Biochemist: The target is a glycine N-acyltransferase-like protein from Trichinella, possibly a single domain of it: MQKLSNLLLMHLLTEAEFGLALQFTQAHLPRSIVVHHWLLLRDQEDVSSAQHFNSLCYANCWPNPTALFVIDFCKFASHERYPFAAFFSSQLEEPDGVFEFLEAVEAKHGFTENDGFVLGSLPVEWLPVFKAVFERGDFTFDKWSQLKLFHLPESHRSSLHQAVADLQLDDQFFLDTLRADDAHLVNDCWPHRFEGSLALIEKRISRYPNVCIRRRHDLKLAAFVLCDSEYAFLTHLWVFPEFRRLGLATKLEMVIAHKLFNIGFIPYKHIVQTNQPAIIMTKKSPFWENAGFLVNWLHLKQQL

The starting minibinder is: MDDFDFSWYYDNPEIAFFMIVGNYDLTGDEDAFDDAMAEFLERNPDIDDDELEDLLDEYKYHIENPDDDDFFFYY

Modelled complex:
Amino acid sequence: MQKLSNLLLMHLLTEAEFGLALQFTQAHLPRSIVVHHWLLLRDQEDVSSAQHFNSLCYANCWPNPTALFVIDFCKFASHERYPFAAFFSSQLEEPDGVFEFLEAVEAKHGFTENDGFVLGSLPVEWLPVFKAVFERGDFTFDKWSQLKLFHLPESHRSSLHQAVADLQLDDQFFLDTLRADDAHLVNDCWPHRFEGSLALIEKRISRYPNVCIRRRHDLKLAAFVLCDSEYAFLTHLWVFPEFRRLGLATKLEMVIAHKLFNIGFIPYKHIVQTNQPAIIMTKKSPFWENAGFLVNWLHLKQQL
Amino acid sequence: MDDFDFSWYYDNPEIAFFMIVGNYDLTGDEDAFDDAMAEFLERNPDIDDDELEDLLDEYKYHIENPDDDDFFFYY
């Protein structure tokens, strides 16, 4: 009886309910950080950055949720689409309720047909539950990675602001933002690019915070960093080979983090564990803090 | 789901190389390193020994000089 009642309370959030959902995610930072930023972007009125066609968020119960599941369905305009899913739960000690919630979501949506789906930034403690639910549905885990998560806590905001104000950049360079005609080059640098991803890069350039560094005399793009369009984590960091060993990456990170703080976001990033240079640089930073848990990025494909 | 799959990075040999070496630094697994490097070289037949030394030297530079703030990518 109670179990059936809980399953029937798989609650689709309305926009009017995002404020209460944000209180829940706020209380559980940093573990909730990915879903928290999805809600923040959708809560912003005047920024088209919050516009996601076919995007849904379920709570396991309402108005007192203990789990949230986000589904971003892609538009059906291209041949290769991956729905993207993100998840948070405060119920680390009671996984049975999470299992039943995920079963209900899987049963309702199927996830299934074209290219599979991506489950992004999943805290590793939830992987066994997700495997138990989705492997029964004939999914296999096609690709995966394990990443450290770093964030800039509010307590570091003041020192970051000062560091940006004192920032020194060699006179041959200047800070700028990316332009539409940079999109193809940014896309070409992205190892996870896919058919149609240029449009995603164009959207991230035009609608979301980004920072680049250009050489002054010829305006050549030397380095850049962007934000994800749905979850606002730092992404696409790149320094072109001829401009390396000049400290440009750290300067980009400070400037974009400053921009994110100014619009009410918590700067955060993922670093795959095999990227030892990036991990070492980040651990040395006086600003970045390890969130204290690992996450997976998972590609799931349905077996034929 | 056990081992890191560097196939994510096939289109960028420098990234792929860094991920293979970084996995070895993380795990110490010589057999996995030898297997991944053999596949890397098979997929990149034009890379010669001088280029491999340059890639390794660049990797080592970043590890040994964290004050230079010169990492160049993440997810």

Structural biologist: All the structures and binding outcomes here come from computation, and none has been measured.

Biochemist: What does Trp8Ala do? That binder loop tryptophan rests against the target's Lys143, Trp144 and His192.

Structural biologist: It comes out ahead in the prediction and becomes the current lead. Alanine only grazes target Pro191 and His192, while binder Tyr75 gains a hydrogen bond to target Trp297. Perhaps the bulky ring hinders how the rest settles.

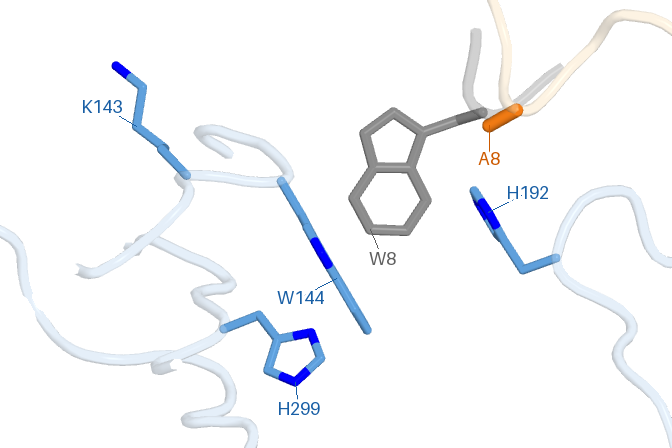
Trp8Ala near target Lys143, Trp144 and His192, with the old side chain gray, the new one orange and target residues blue. The close-ups each come from a single predicted structure, whose polar contacts are dashed; the discussion ignores those that don't recur across predictions.

Biochemist: And Leu26Gln, in the binder's first helix, where leucine touches target Gln273?

Structural biologist: Predicted affinity is much lower. Glutamine still meets Gln273, so the contacts don't explain it. Leucine's nonpolar surface or helix preference may matter.

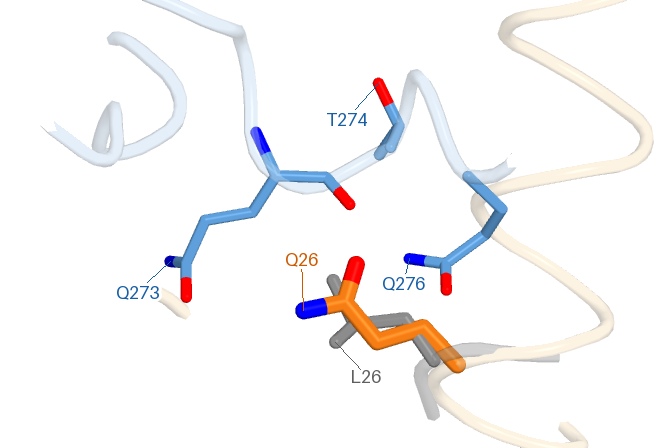
Leu26Gln beside target Gln273, Thr274 and Gln276.

Biochemist: In the same helix, Met19 lies against target Thr274 and Asn275. What about Met19Leu?

Structural biologist: Computed binding goes down. Leucine keeps both partners, but binder Tyr75 loses its hold on target Trp297. A branched side chain may fit less well than flexible methionine.

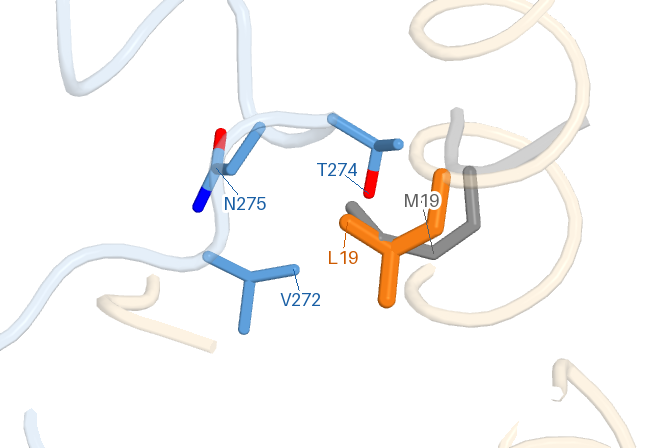
Met19Leu with target Val272, Thr274 and Asn275.

Biochemist: Ile63, in the binder's third helix, contacts target Gln276, Pro277 and Ile280. How does Ile63Phe fare?

Structural biologist: It falls behind the current lead in the prediction. The ring touches the same residues, so its extra bulk may simply suit this helical surface poorly.

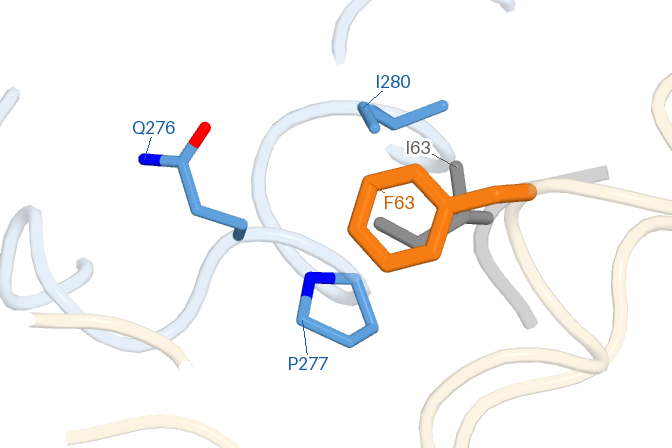
Ile63Phe against target Gln276, Pro277 and Ile280.

Biochemist: What of Ile15Met + Ala38Asp + Asp48Ser? Ile15, in the first helix, meets target Pro191 and Trp238; the others make no lasting target contact.

Structural biologist: The combination is expected to hurt. Methionine only brushes those two rings, and the other positions remain out of contact. Looser hydrophobic packing is plausible, though the mutations can't be separated.

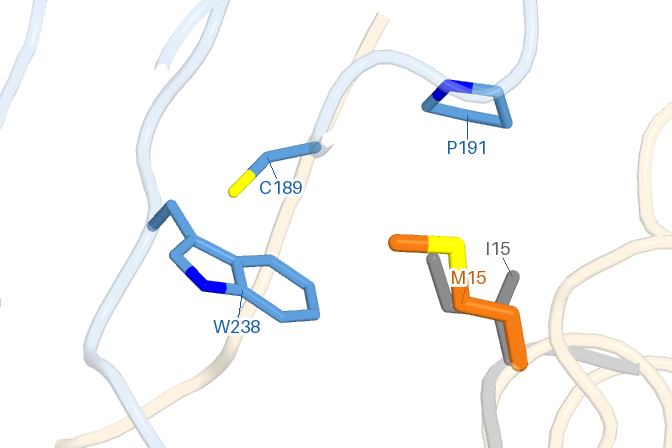
Ile15Met near target Pro191 and Trp238.

Biochemist: Phe72, in the binder's C-terminal tail, touches target Trp238, Val239 and Arg244, and hydrogen-bonds backbone to backbone with Val239. What happens with Phe72Asn?

Structural biologist: Predicted affinity is lower. Asparagine sits by target Leu237 and Ala278 instead, without the backbone bond, and binder Phe71 loses target Ala278 and Met281. The tail seems to slip without this ring.

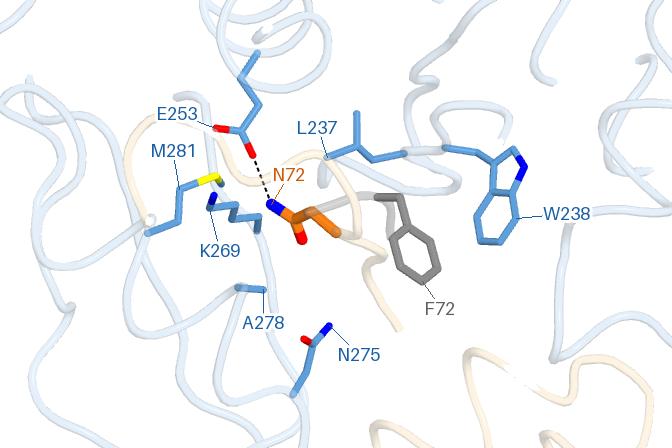
Phe72Asn among target Leu237, Trp238, Ala278 and Met281.

Biochemist: How about Asp11Gly + Asn12Tyr + Tyr75Ala? In the loop before the first helix, Asp11 grazes target Arg193, and Asn12 grazes Cys189 and Pro191. Terminal Tyr75 contacts target Leu147 and His192, and hydrogen-bonds to Trp297 and Thr235.

Structural biologist: Computed binding goes up, so these join Trp8Ala in the current lead. Gly11 has no stable contact and Ala75 only faint ones. Tyr12, however, lies against target Cys189, Trp190 and Pro191, hydrogen-bonding to Arg193 and the backbones of Asp188 and Trp190. Binder Tyr74 also gains a backbone bond with target Leu237. A ring with a hydroxyl could suit that partly polar target loop, but no mutation is tested alone.

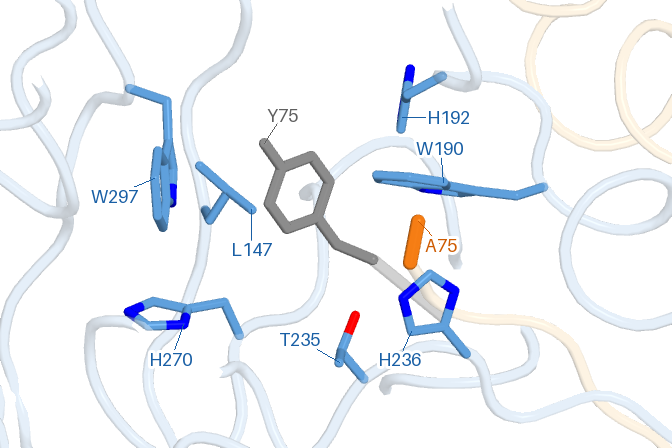
Tyr75Ala near target Leu147, His192, Thr235 and Trp297.

Biochemist: And Met1Leu + Ile15Val + Met19Leu? Met1 now has no stable target contact, Ile15 rests on target Trp238, and Met19 on Thr274 and Asn275.

Structural biologist: This variant comes out behind in the prediction. Leu1 reaches target Gln273 and the other two keep their partners, but Tyr74 loses its new backbone bond. Met19Leu is unfavorable alone on the earlier lead, so it may contribute.

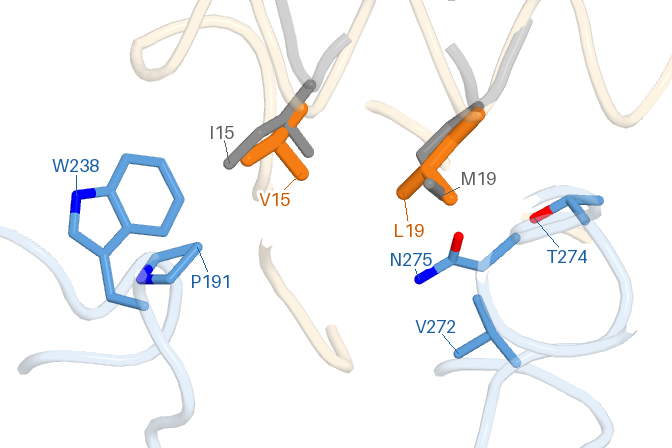
Met19Leu and Ile15Val with target Trp238, Thr274 and Asn275.

Biochemist: Leu26 still touches target Gln273. What does Leu26Gln do on the current lead?

Structural biologist: Again, computed binding drops sharply. Glutamine now only skims target Gln273 and Gln276. A penalty on both backgrounds suggests that an amide replaces leucine's packing poorly, even beside polar partners.

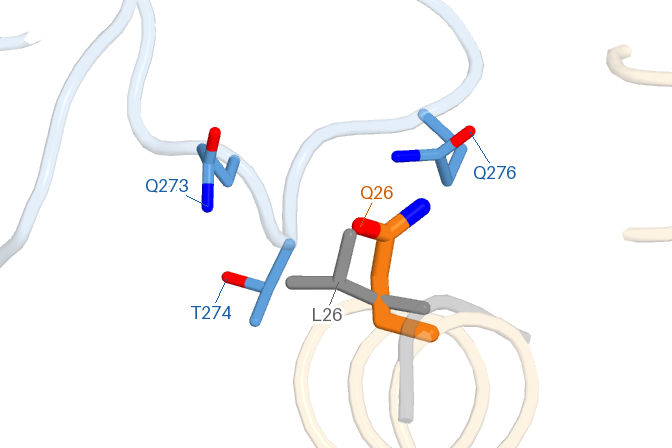
Leu26Gln near target Gln273 and Gln276.

Biochemist: What about Tyr9Ile, where the binder's loop tyrosine leans on target Pro191?

Structural biologist: It is expected to hurt badly. Isoleucine still touches Pro191, so no lost partner accounts for it. Aromatic faces stack well on proline, which may be what isoleucine lacks.

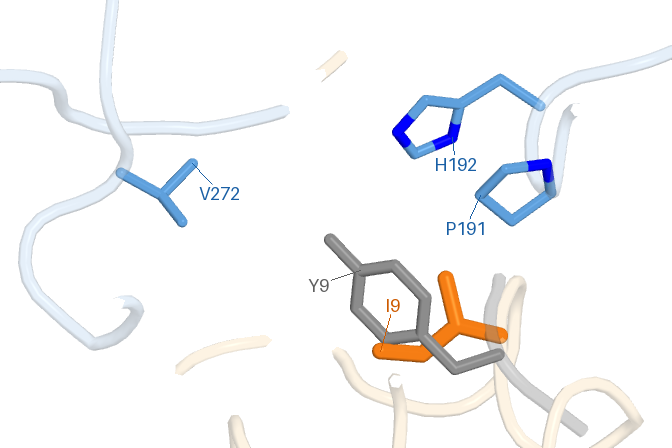
Tyr9Ile beside target Pro191 and His192.

Biochemist: And Leu26Glu, putting a charge where leucine meets target Gln273?

Structural biologist: It lands far behind in the prediction. Glutamate makes only glancing contact with target Gln273 and Gln276, and binder Tyr12 loses its bond to target Trp190. As with glutamine, polarity may be the trouble.

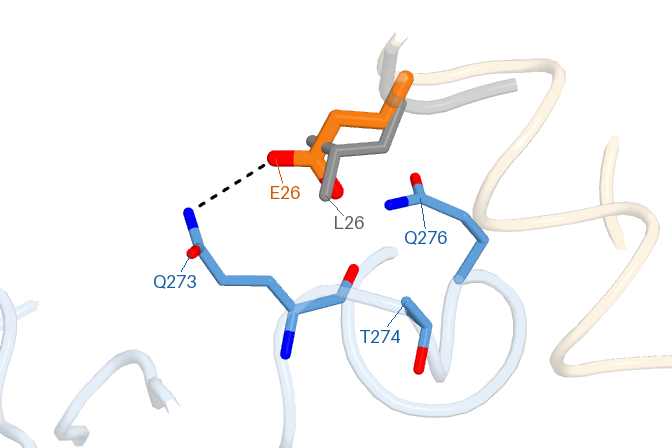
Leu26Glu near target Gln273 and Gln276.

Biochemist: What happens with Glu14Asp + His62Asn + Phe73Asn? Helical Glu14 forms a salt bridge with target Arg244, and helical His62 touches Pro277. In the tail, Phe73 lies against target Pro191 and Trp238, its backbone bonding to Asn275.

Structural biologist: Predicted affinity is far lower, and the binder shifts position. Asp14 and Asn62 keep their partners, but Asn73 moves to target Leu237, taking over Tyr74's backbone bond, and Phe72 loses its bond to target Val239. I suspect the missing ring, though it isn't isolated.

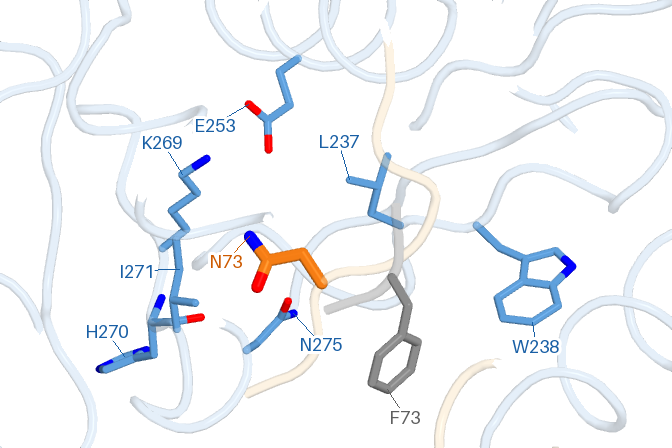
Phe73Asn with target Leu237, Trp238 and Asn275.

Biochemist: And Glu14Tyr + Asp70His + Tyr74Asp? Glu14 pairs with target Arg244, and Asp70, in the tail, with Arg245. Tyr74 contacts target Leu234, Leu237, Glu253 and Lys269, hydrogen-bonding to Glu253 and Leu237's backbone.

Structural biologist: Computed binding falls steeply. Both salt bridges vanish, Tyr14 has no lasting contact, and His70 and Asp74 only brush the target. Binder Phe72 and Phe73 lose their backbone bonds too. Lost charge pairing and lost aromatic packing could both contribute.

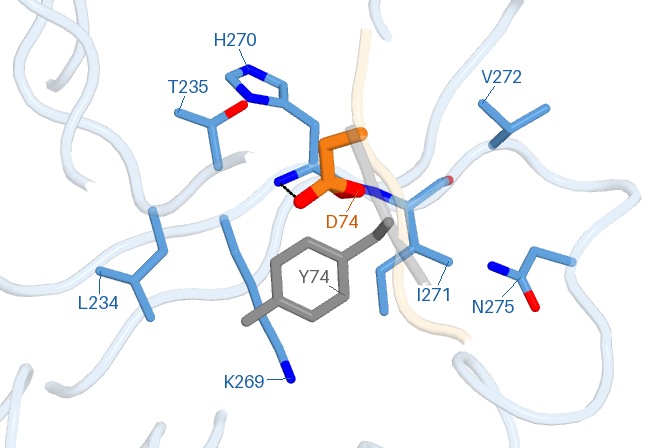
Tyr74Asp near target Leu234, Thr235 and Lys269.

Biochemist: How does Met19Leu + Asp68Ile + Tyr74Lys fare? Met19 rests on target Thr274 and Asn275, loop residue Asp68 grazes Gly247, and Tyr74 occupies the site by Leu237 and Glu253.

Structural biologist: It comes out far behind in the prediction, with no reliable placement from which to read contacts. Removing Tyr74's ring may compound the Met19Leu penalty, but that is conjecture.

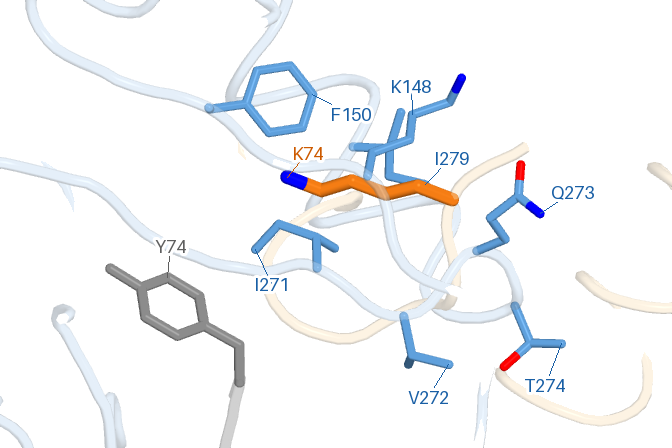
Tyr74Lys, with the variant overlaid on the current lead's pose, near target Phe150, Ile271 and Val272.

Biochemist: What about Ile15Phe + Met19Ile + Leu26His? These first-helix residues meet target Trp238, Thr274 with Asn275, and Gln273, respectively.

Structural biologist: They are expected to hurt severely, and the binder's position is again too uncertain to interpret. Reshaping so much of one helix face may spoil its fit, though no single mutation can be blamed.

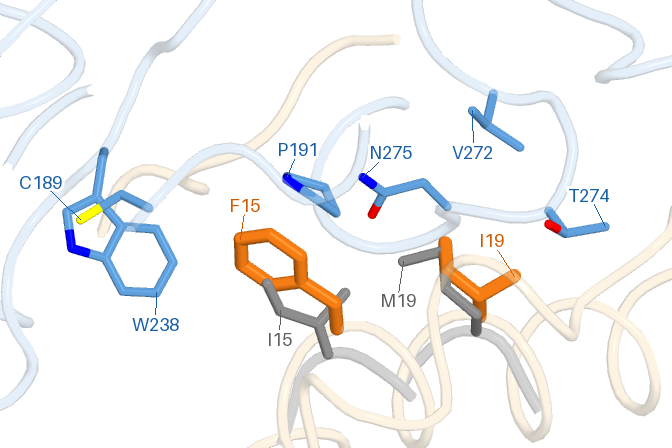
Met19Ile and Ile15Phe with target Trp238, Thr274 and Asn275.

Biochemist: And Phe72Val? In the current lead, Phe72's contact is its backbone bond with target Val239.

Structural biologist: Predicted affinity goes down. Valine moves to target Leu237, Ala278 and Met281, binder Asp70 takes up contact with Val239, and Tyr74 loses its backbone bond. The slip resembles that with asparagine, suggesting that hydrophobicity alone cannot keep the tail aligned.

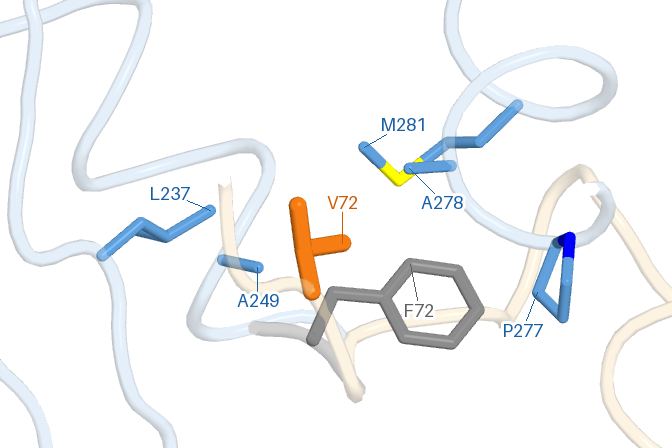
Phe72Val against target Leu237, Ala278 and Met281.

Biochemist: Which design is best overall?

Structural biologist: The one carrying Trp8Ala + Asp11Gly + Asn12Tyr + Tyr75Ala. It has a confidently modelled interface and much higher predicted affinity than the start: MDDFDFSAYYGYPEIAFFMIVGNYDLTGDEDAFDDAMAEFLERNPDIDDDELEDLLDEYKYHIENPDDDDFFFYA

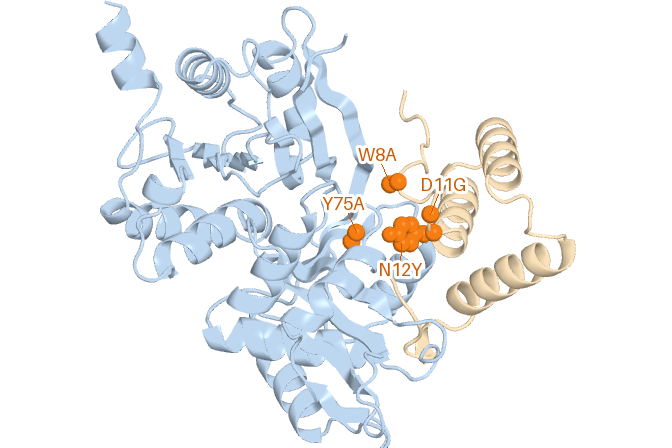
The final complex, with the target pale blue, the binder pale orange and side chains differing from the start as orange spheres.

Biochemist: So what does this target want from a binder?

Structural biologist: The predictions favor an aromatic tail, Phe72, Phe73 and Tyr74, with backbone bonds to target Val239, Asn275 and Leu237. They favor tyrosines at binder positions 9 and 12 against the target's Pro191 loop, and nonpolar Ile15, Met19, Leu26 and Ile63 against target Trp238 and the stretch from Gln273 to Ile280. Acidic Glu14, Glu58 and Asp70 complement target Arg244 and Arg245. The support for Tyr12, Glu14, Ile15, Asp70, Phe73 and Tyr74 comes from combined mutations, and for Glu58 from contacts alone.

Alanine is preferred to tryptophan at binder position 8 and is acceptable at 75 in the final combination. The predictions argue against polar residues at 26, leucine at 19, phenylalanine at 63, and removing the rings at 9 or 72 to 74.